Student: The target is the HPr-rel-A system PqqD family peptide chaperone from Hydrogenophaga: MTLAPGDPFAWVCRRTQALYLRRWPDGGVVYDAADGSLSAISPVAAELIERLLDGRPADAESLARHLLQAPPEAEDVEGVRQHLAQFEHMGFIERVSA

The starting nanobody, numbered sequentially, is: EVQLVESGGGLVQPGGSLTLSCAASGFTFRRYDMAWYRQAPGKKRELVAGIYIIGYTNYADSVKGRFTISRDNAKNSVYLQMNSLRAEDTAVYYCAAFRPFRFFYPPPDYWGQGTLVTVSS

Modelled complex:
């Protein structure tokens, strides 16, 4: 896996057995079985976490490229990185070195 | 002052087409996700289509294949192309803007005033 310039990390969900996503057109909710919490999330966030729930590592550039089906601009990658940072803060995903 | 100004609504026959526009001002447009919502009389407001700063789009099932959302960051505008219109599409259509990552069910940060679309013979 090749990380974008200036991004030393990939991200991975190691909790695929504990997190449950339900989606609808204007967003979704993540149920965390470890503490019973429900987190309402945006449609972009729902798409990203759904992709990460396969348990495979991904970096911000590759996720942005997948969502756009085209080479992303730096602002697109940064927007994705902001989502990833929030997921990490919520304990859904963790950083790994490439 | 933030403004979202919709235009392009009107009366159209079933099977017809209409393009809605929303001109935005007073905020950094390219940093906001944009959406169209609609509200028919006696119904709750519902999402029609969303377009995100990452270029991702989504649609309500009821409009998939008939409606297309697009944006032009140079013109600070978002559009809704509506084809194959049906009587059930009759509603006031609202432009909405919101910050791109939200982890609660917040309302959009900004709403337009709405534009009426009537689909009738």
């Amino acid at each position: 896996m090749t990380l974008a310039p200036g991004d030393p990390f990939a991200w991975v969900c190691r909790r695929t057995q504990a997190l449950y996503l339900r989606r609808w057109p204007d967003g979704g909710v993540v149920y965390d079985a470890a503490d019973g919490s429900l987190s309402a999330i945006s449609p972009v966030a729902a798409e990203l976490i759904e992709r990460l729930l396969d348990g495979r590592p991904a970096d911000a550039e590759s996720l942005a490229r997948h969502l756009l089906q085209a080479p992303p601009e730096a602002e697109d990658v940064e927007g994705v990185r902001q989502h990833l940072a929030q997921f990490e803060h919520m304990g859904f995903i963790e950083r790994v070195s490439a | 002052e933030v403004q979202l100004v919709e235009s392009g609504g009107g009366l159209v026959q079933p099977g017809g087409s209409l393009t809605l526009s929303c001109a935005a001002s007073g905020f950094t447009f390219r940093r906001y996700d944009m959406a169209w919502y609609r509200q028919a009389p006696g119904k709750k407001r519902e999402l029609v289509a969303g377009i995100y700063i990452i270029g991702y789009t989504n649609y309500a099932d009821s409009v998939k294949g008939r409606f297309t959302i697009s944006r032009d960051n140079a013109k600070n505008s978002v559009y809704l192309q509506m084809n194959s219109l049906r009587a059930e599409d009759t509603a006031v259509y609202y432009c909405a803007a919101f910050r791109p990552f939200r982890f609660f069910y917040p309302p959009p940060d900004y709403w337009g005033q709405g534009t009426l679309v009537t689909v009738s013979s």

Every structure and binding effect here is predicted by computation, not measured.

What does the first step, I54N with P100L in the binder, do?

Tutor: It gives a predicted loss. Binder I54, in CDR2, rests against target V44 and L67, while P100, in CDR3, has no steady partner. The variant cannot be placed reliably. Polar asparagine may suit that greasy patch poorly, but either swap could be responsible.

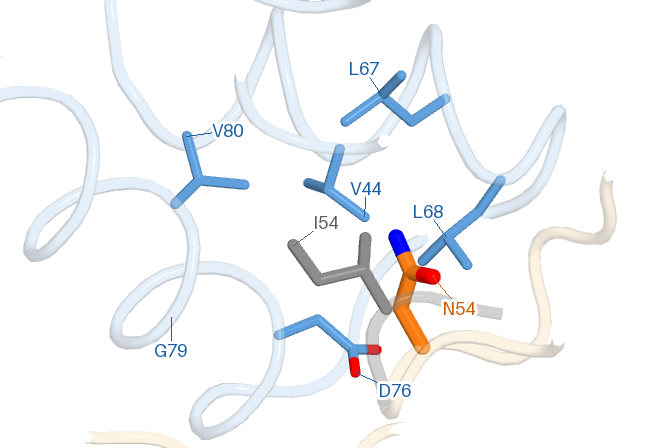
I54N overlaid on the earlier pose near target V44 and L67, with the old side chain gray, the new one orange and target residues blue. Here and below, any dashes link polar atoms that lie close in one sampled model; only those that persist from model to model count as bonds in the text.

Student: What about Y56E with P100T?

Tutor: The calculation disfavors them. Binder Y56, in CDR2, hydrogen-bonds to target R23 and lies against P43 and E47. Glutamate might be repelled by E47, though the variant has no dependable pose to show it.

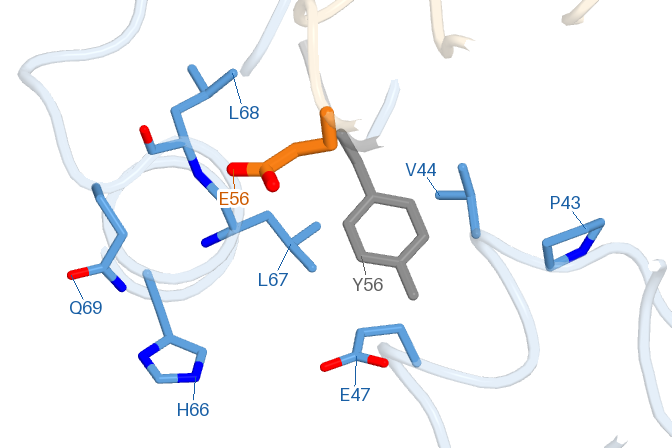
Y56E overlaid on the earlier pose near target P43 and E47.

Student: And F101Q alone?

Tutor: Also a predicted loss. The binder's CDR3 phenylalanine touches target Q82, and with glutamine the docking becomes uncertain. The ring's nonpolar bulk may help seat the loop.

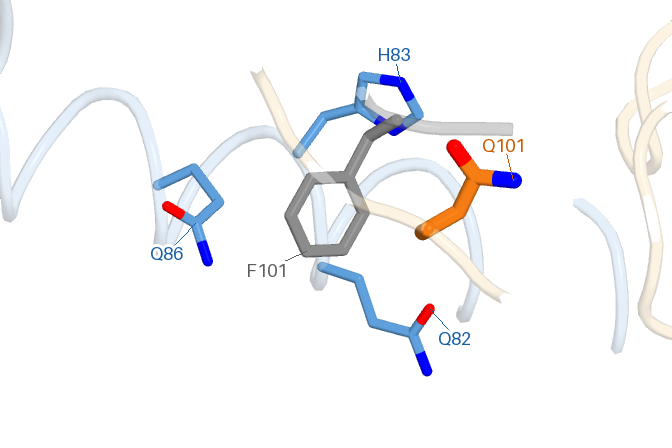
F101Q with target Q82, H83 and Q86.

Student: How do Y56K and Y105H fare?

Tutor: The prediction is about unchanged, so the start remains our baseline. Binder K56 forms a salt bridge with target E47 but sits near the positive R23, effects that may offset each other. In CDR3, H105 trades tyrosine's hydrogen bond to target W24 for bonds to D26 and the A40 backbone.

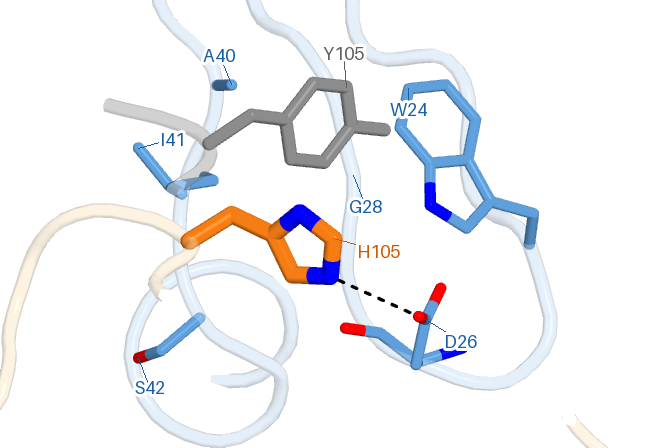
Y105H with target W24, D26 and A40.

Student: What does R30K do in CDR1?

Tutor: It comes out level and is not kept. Arginine's salt bridge to target E75 disappears and lysine finds no lasting partner, suggesting that this bridge contributes little.

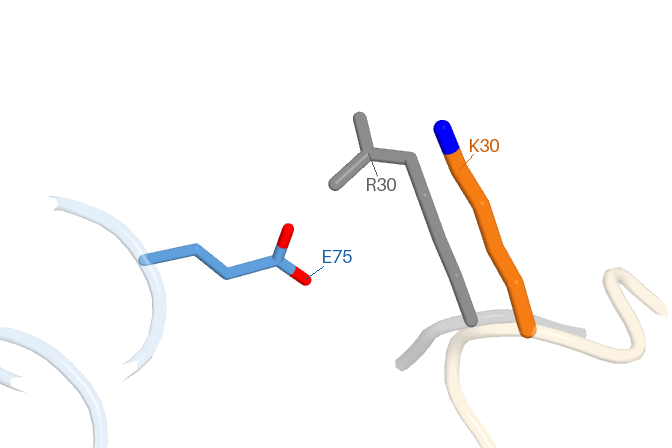
R30K with target E75.

Student: What about F98R with F101W in CDR3?

Tutor: That is a predicted gain, and the new baseline. Where binder F101 touched target Q82, W101 lies against V44, L67, D76, G79 and V80 and hydrogen-bonds to D76. Tryptophan's broad ring and NH plausibly suit this mostly nonpolar helical surface with its acidic edge. Binder R30 and R31 also gain salt bridges. Position 98 has no steady contact either way, but the swaps are not tested separately.

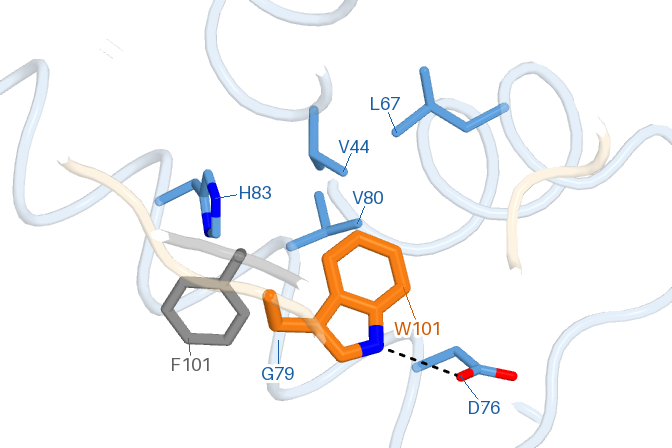
F101W near target V44, L67, D76 and V80, with the old binder overlaid on the new pose.

Student: From there, R31Y with F103R?

Tutor: The calculation disfavors the pair and finds no trustworthy placement. In the baseline, binder R31 pairs with target E73, E75 and D76, while F103, in CDR3, nestles among target I41, A45, H83, Q86, F87 and M90. Burying a charge in that largely hydrophobic pocket is probably costly.

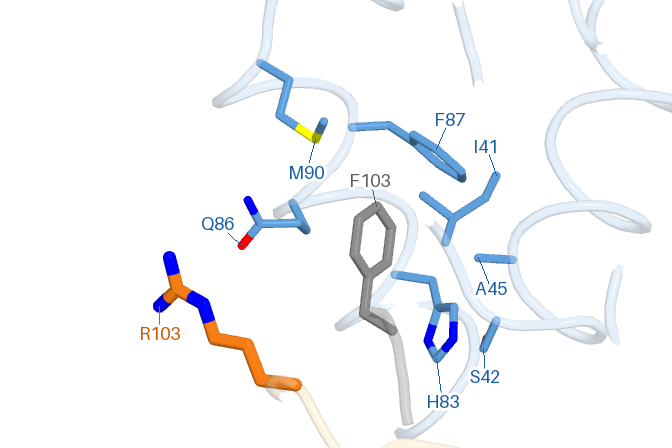
F103R overlaid on the earlier pose near target I41, F87 and M90.

Student: And W101N with F103Y?

Tutor: A computed tie, so the baseline stays. Binder N101 loses tryptophan's contacts, and Y103 retains only target Q86 and M90. The pose shifts, bringing framework Y37 into a hydrogen bond with target D26. That might compensate, but the contacts do not really explain the tie.

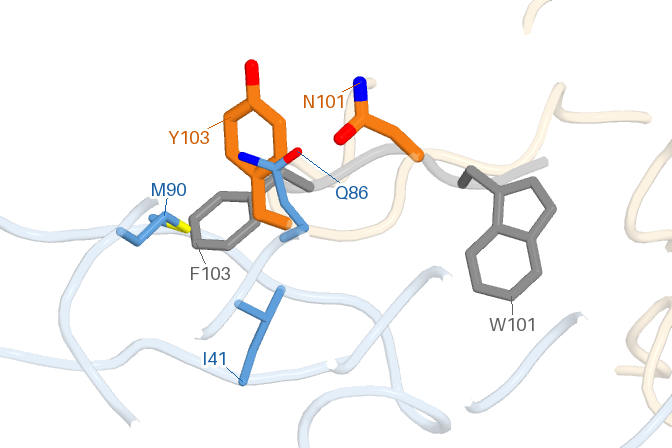
F103Y and W101N with target I41, Q86 and M90, the old binder overlaid on the new pose.

Student: What happens with I54E?

Tutor: This swap brings a predicted loss. Isoleucine covers target V44 and L67, whereas glutamate leaves the pose unresolved. Together with the asparagine variant, this suggests that the patch prefers a hydrophobic partner.

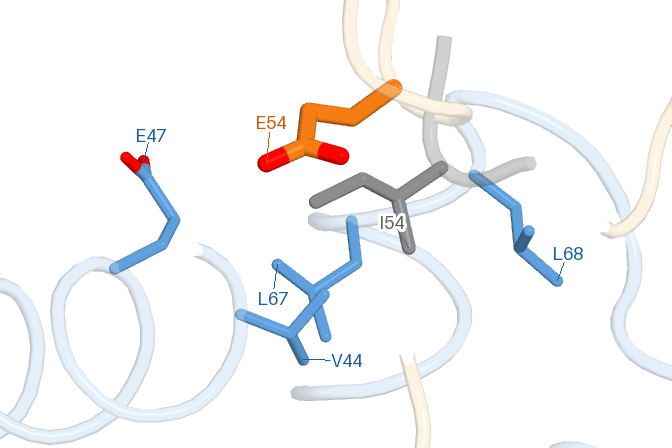
I54E with target V44, E47 and L67.

Student: How about N58W with W101L?

Tutor: The calculation disfavors them. Binder N58, in CDR2, hydrogen-bonds to the backbone of target P25. Tryptophan may crowd that spot, and leucine offers less surface than W101, but without a reliable pose the cause stays open.

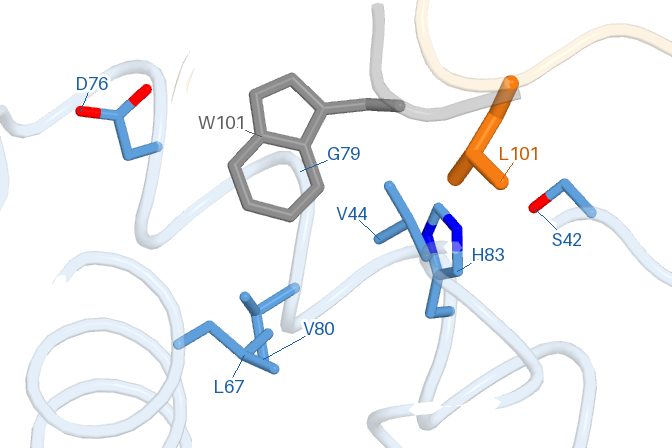
W101L overlaid on the earlier pose near target V44, L67 and V80.

Student: And R31G?

Tutor: No appreciable change is predicted, and the baseline holds. Glycine gives up the salt bridges to target E73, E75 and D76, so they appear dispensable, perhaps because exposed charges are nearly as content in water.

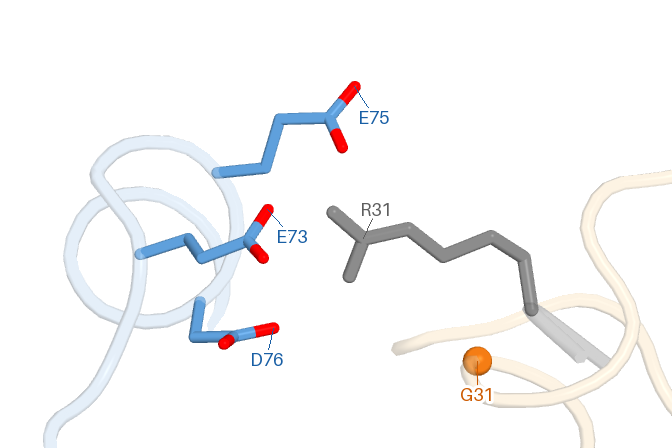
R31G with target E73, E75 and D76.

Student: What does P100I do?

Tutor: It is favored by the calculation and carried forward. Proline had no steady contact, while isoleucine grazes target V44 and H83. Binder Y52 also reaches target P25 and D26, although binder N58 loses its hydrogen bond. With so light a direct touch, the benefit may come from letting CDR3 settle differently.

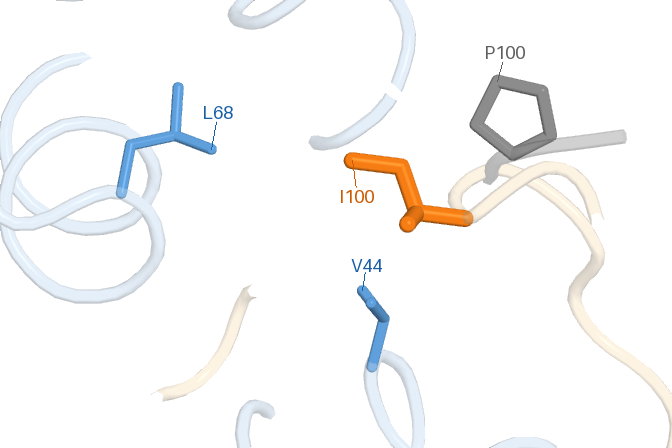
P100I with target V44 and L68.

Student: Next, R30H with F103Y?

Tutor: A large predicted loss. Binder H30 drops the salt bridge to target E73. Y103 keeps target H83 and Q86 but loses I41, A45, F87, M90 and the hydrogen bonds to S42. Its hydroxyl may fit the pocket poorly in this pose, though the earlier tie, in a shifted pose, shows that context matters.

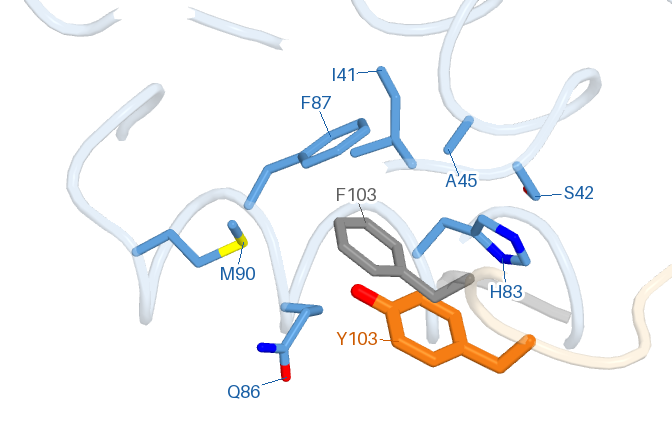
F103Y with target I41, S42, F87 and M90.

Student: What about Y105P with P106S in CDR3?

Tutor: The calculation strongly favors this step, and both swaps join the baseline. Binder P105 stays against target A40 and I41 without tyrosine's hydrogen bonds to D26 and A40, and S106 loses proline's faint touch on target S42. Binder R30 gains a bridge to target D76. These contacts hardly explain so large a gain; moving the proline may shape the loop to suit the target's strand.

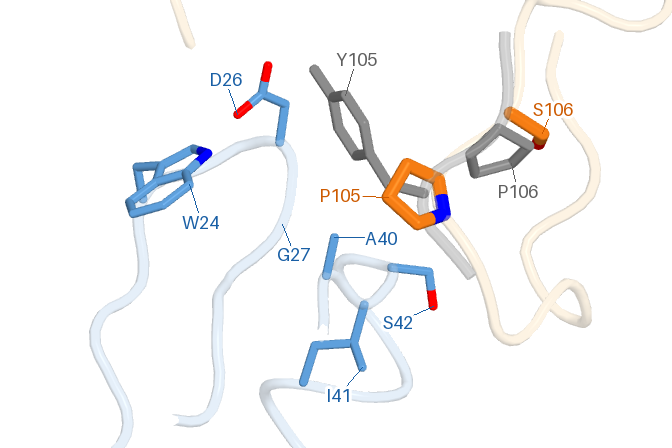
Y105P and P106S with target D26, A40, I41 and S42.

Student: Then F104S with P105F?

Tutor: That produces a large predicted loss. Binder position 104 only brushes the target before and after. F105 adds contact with target D26 and a backbone bond to A40, yet binder Y52, I54 and Y56 each lose contact elsewhere. The altered CDR3 may disturb how CDR2 sits.

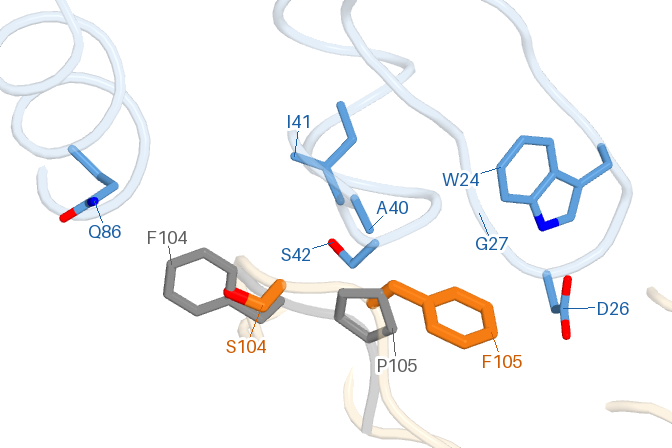
P105F and F104S with target D26, A40 and I41.

Student: How do Y52L and I100F compare?

Tutor: They are disfavored by the calculation. Binder L52 keeps target P43 but no longer reaches P25 and D26, while F100 touches target V44 as isoleucine did. Losing tyrosine's reach in CDR2 is a plausible cause, though not an isolated one.

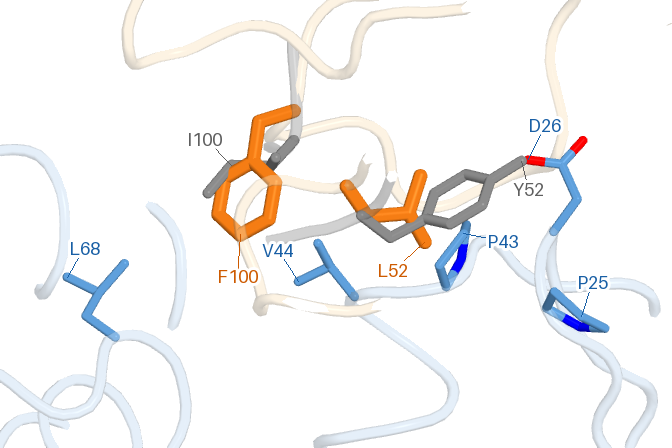
Y52L and I100F with target P25, D26, P43 and V44.

Student: And R31T with R99N?

Tutor: A predicted gain, so both are kept. Binder T31 merely skims target D76 in place of arginine's salt bridges, and N99, in CDR3, gives up a bridge to target E75. Binder R30 now engages E75 as well. Perhaps one arginine serves this acidic patch better than several crowded together.

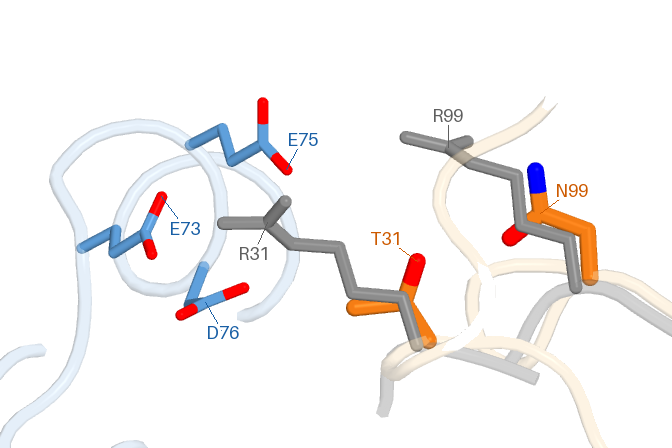
R31T and R99N with target E73, E75 and D76.

Student: What about R98A with F103Y?

Tutor: The result is a predicted loss. Binder A98 loses arginine's contact with target P43, and Y103 keeps most of the pocket but not target M90. Either change could matter.

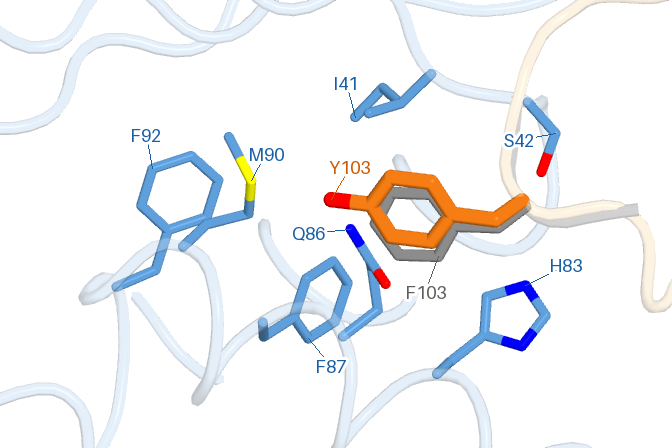
F103Y with target I41, F87 and M90.

Student: Which design ranks best overall?

Tutor: The one carrying R31T, F98R, R99N, P100I, F101W, Y105P and P106S, strongly favored over the start and modelled with a confident interface: EVQLVESGGGLVQPGGSLTLSCAASGFTFRTYDMAWYRQAPGKKRELVAGIYIIGYTNYADSVKGRFTISRDNAKNSVYLQMNSLRAEDTAVYYCAARNIWRFFPSPPDYWGQGTLVTVSS

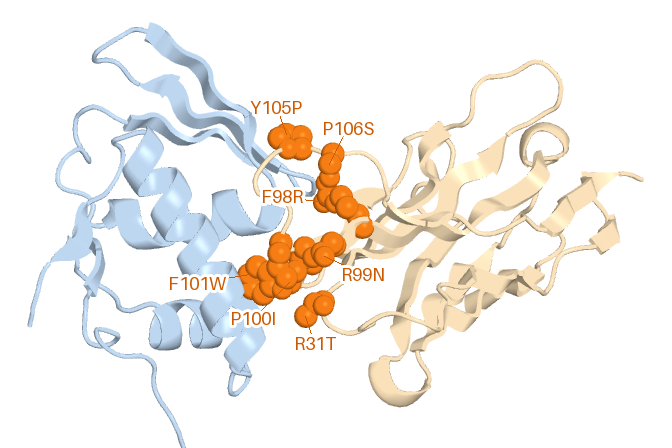
The final complex, with the target pale blue, the binder pale orange and side chains that differ from the start as orange spheres.

Student: So what does this target want from a binder?

Tutor: The predictions favor a hydrophobic core. Binder F103 fills the pocket lined by target I41, A45, F87 and M90, its backbone bonded to S42. Binder W101, I54 and I100 gather around target V44, with the first two also covering L67. Around this core, the favored design has an aromatic Y52 spanning target P25 and P43, proline at binder 105 followed by serine, and binder R30 facing the target's acidic E73, E75 and D76.

The calculation argues against glutamate at binder 54 and glutamine at 101. Less certainly, because those swaps come in pairs, it argues against arginine or tyrosine at 103, a smaller residue at 52, and replacing F104 and P105 together. Extra salt bridges bring no dependable predicted gain; nonpolar fit and loop shape appear to matter more.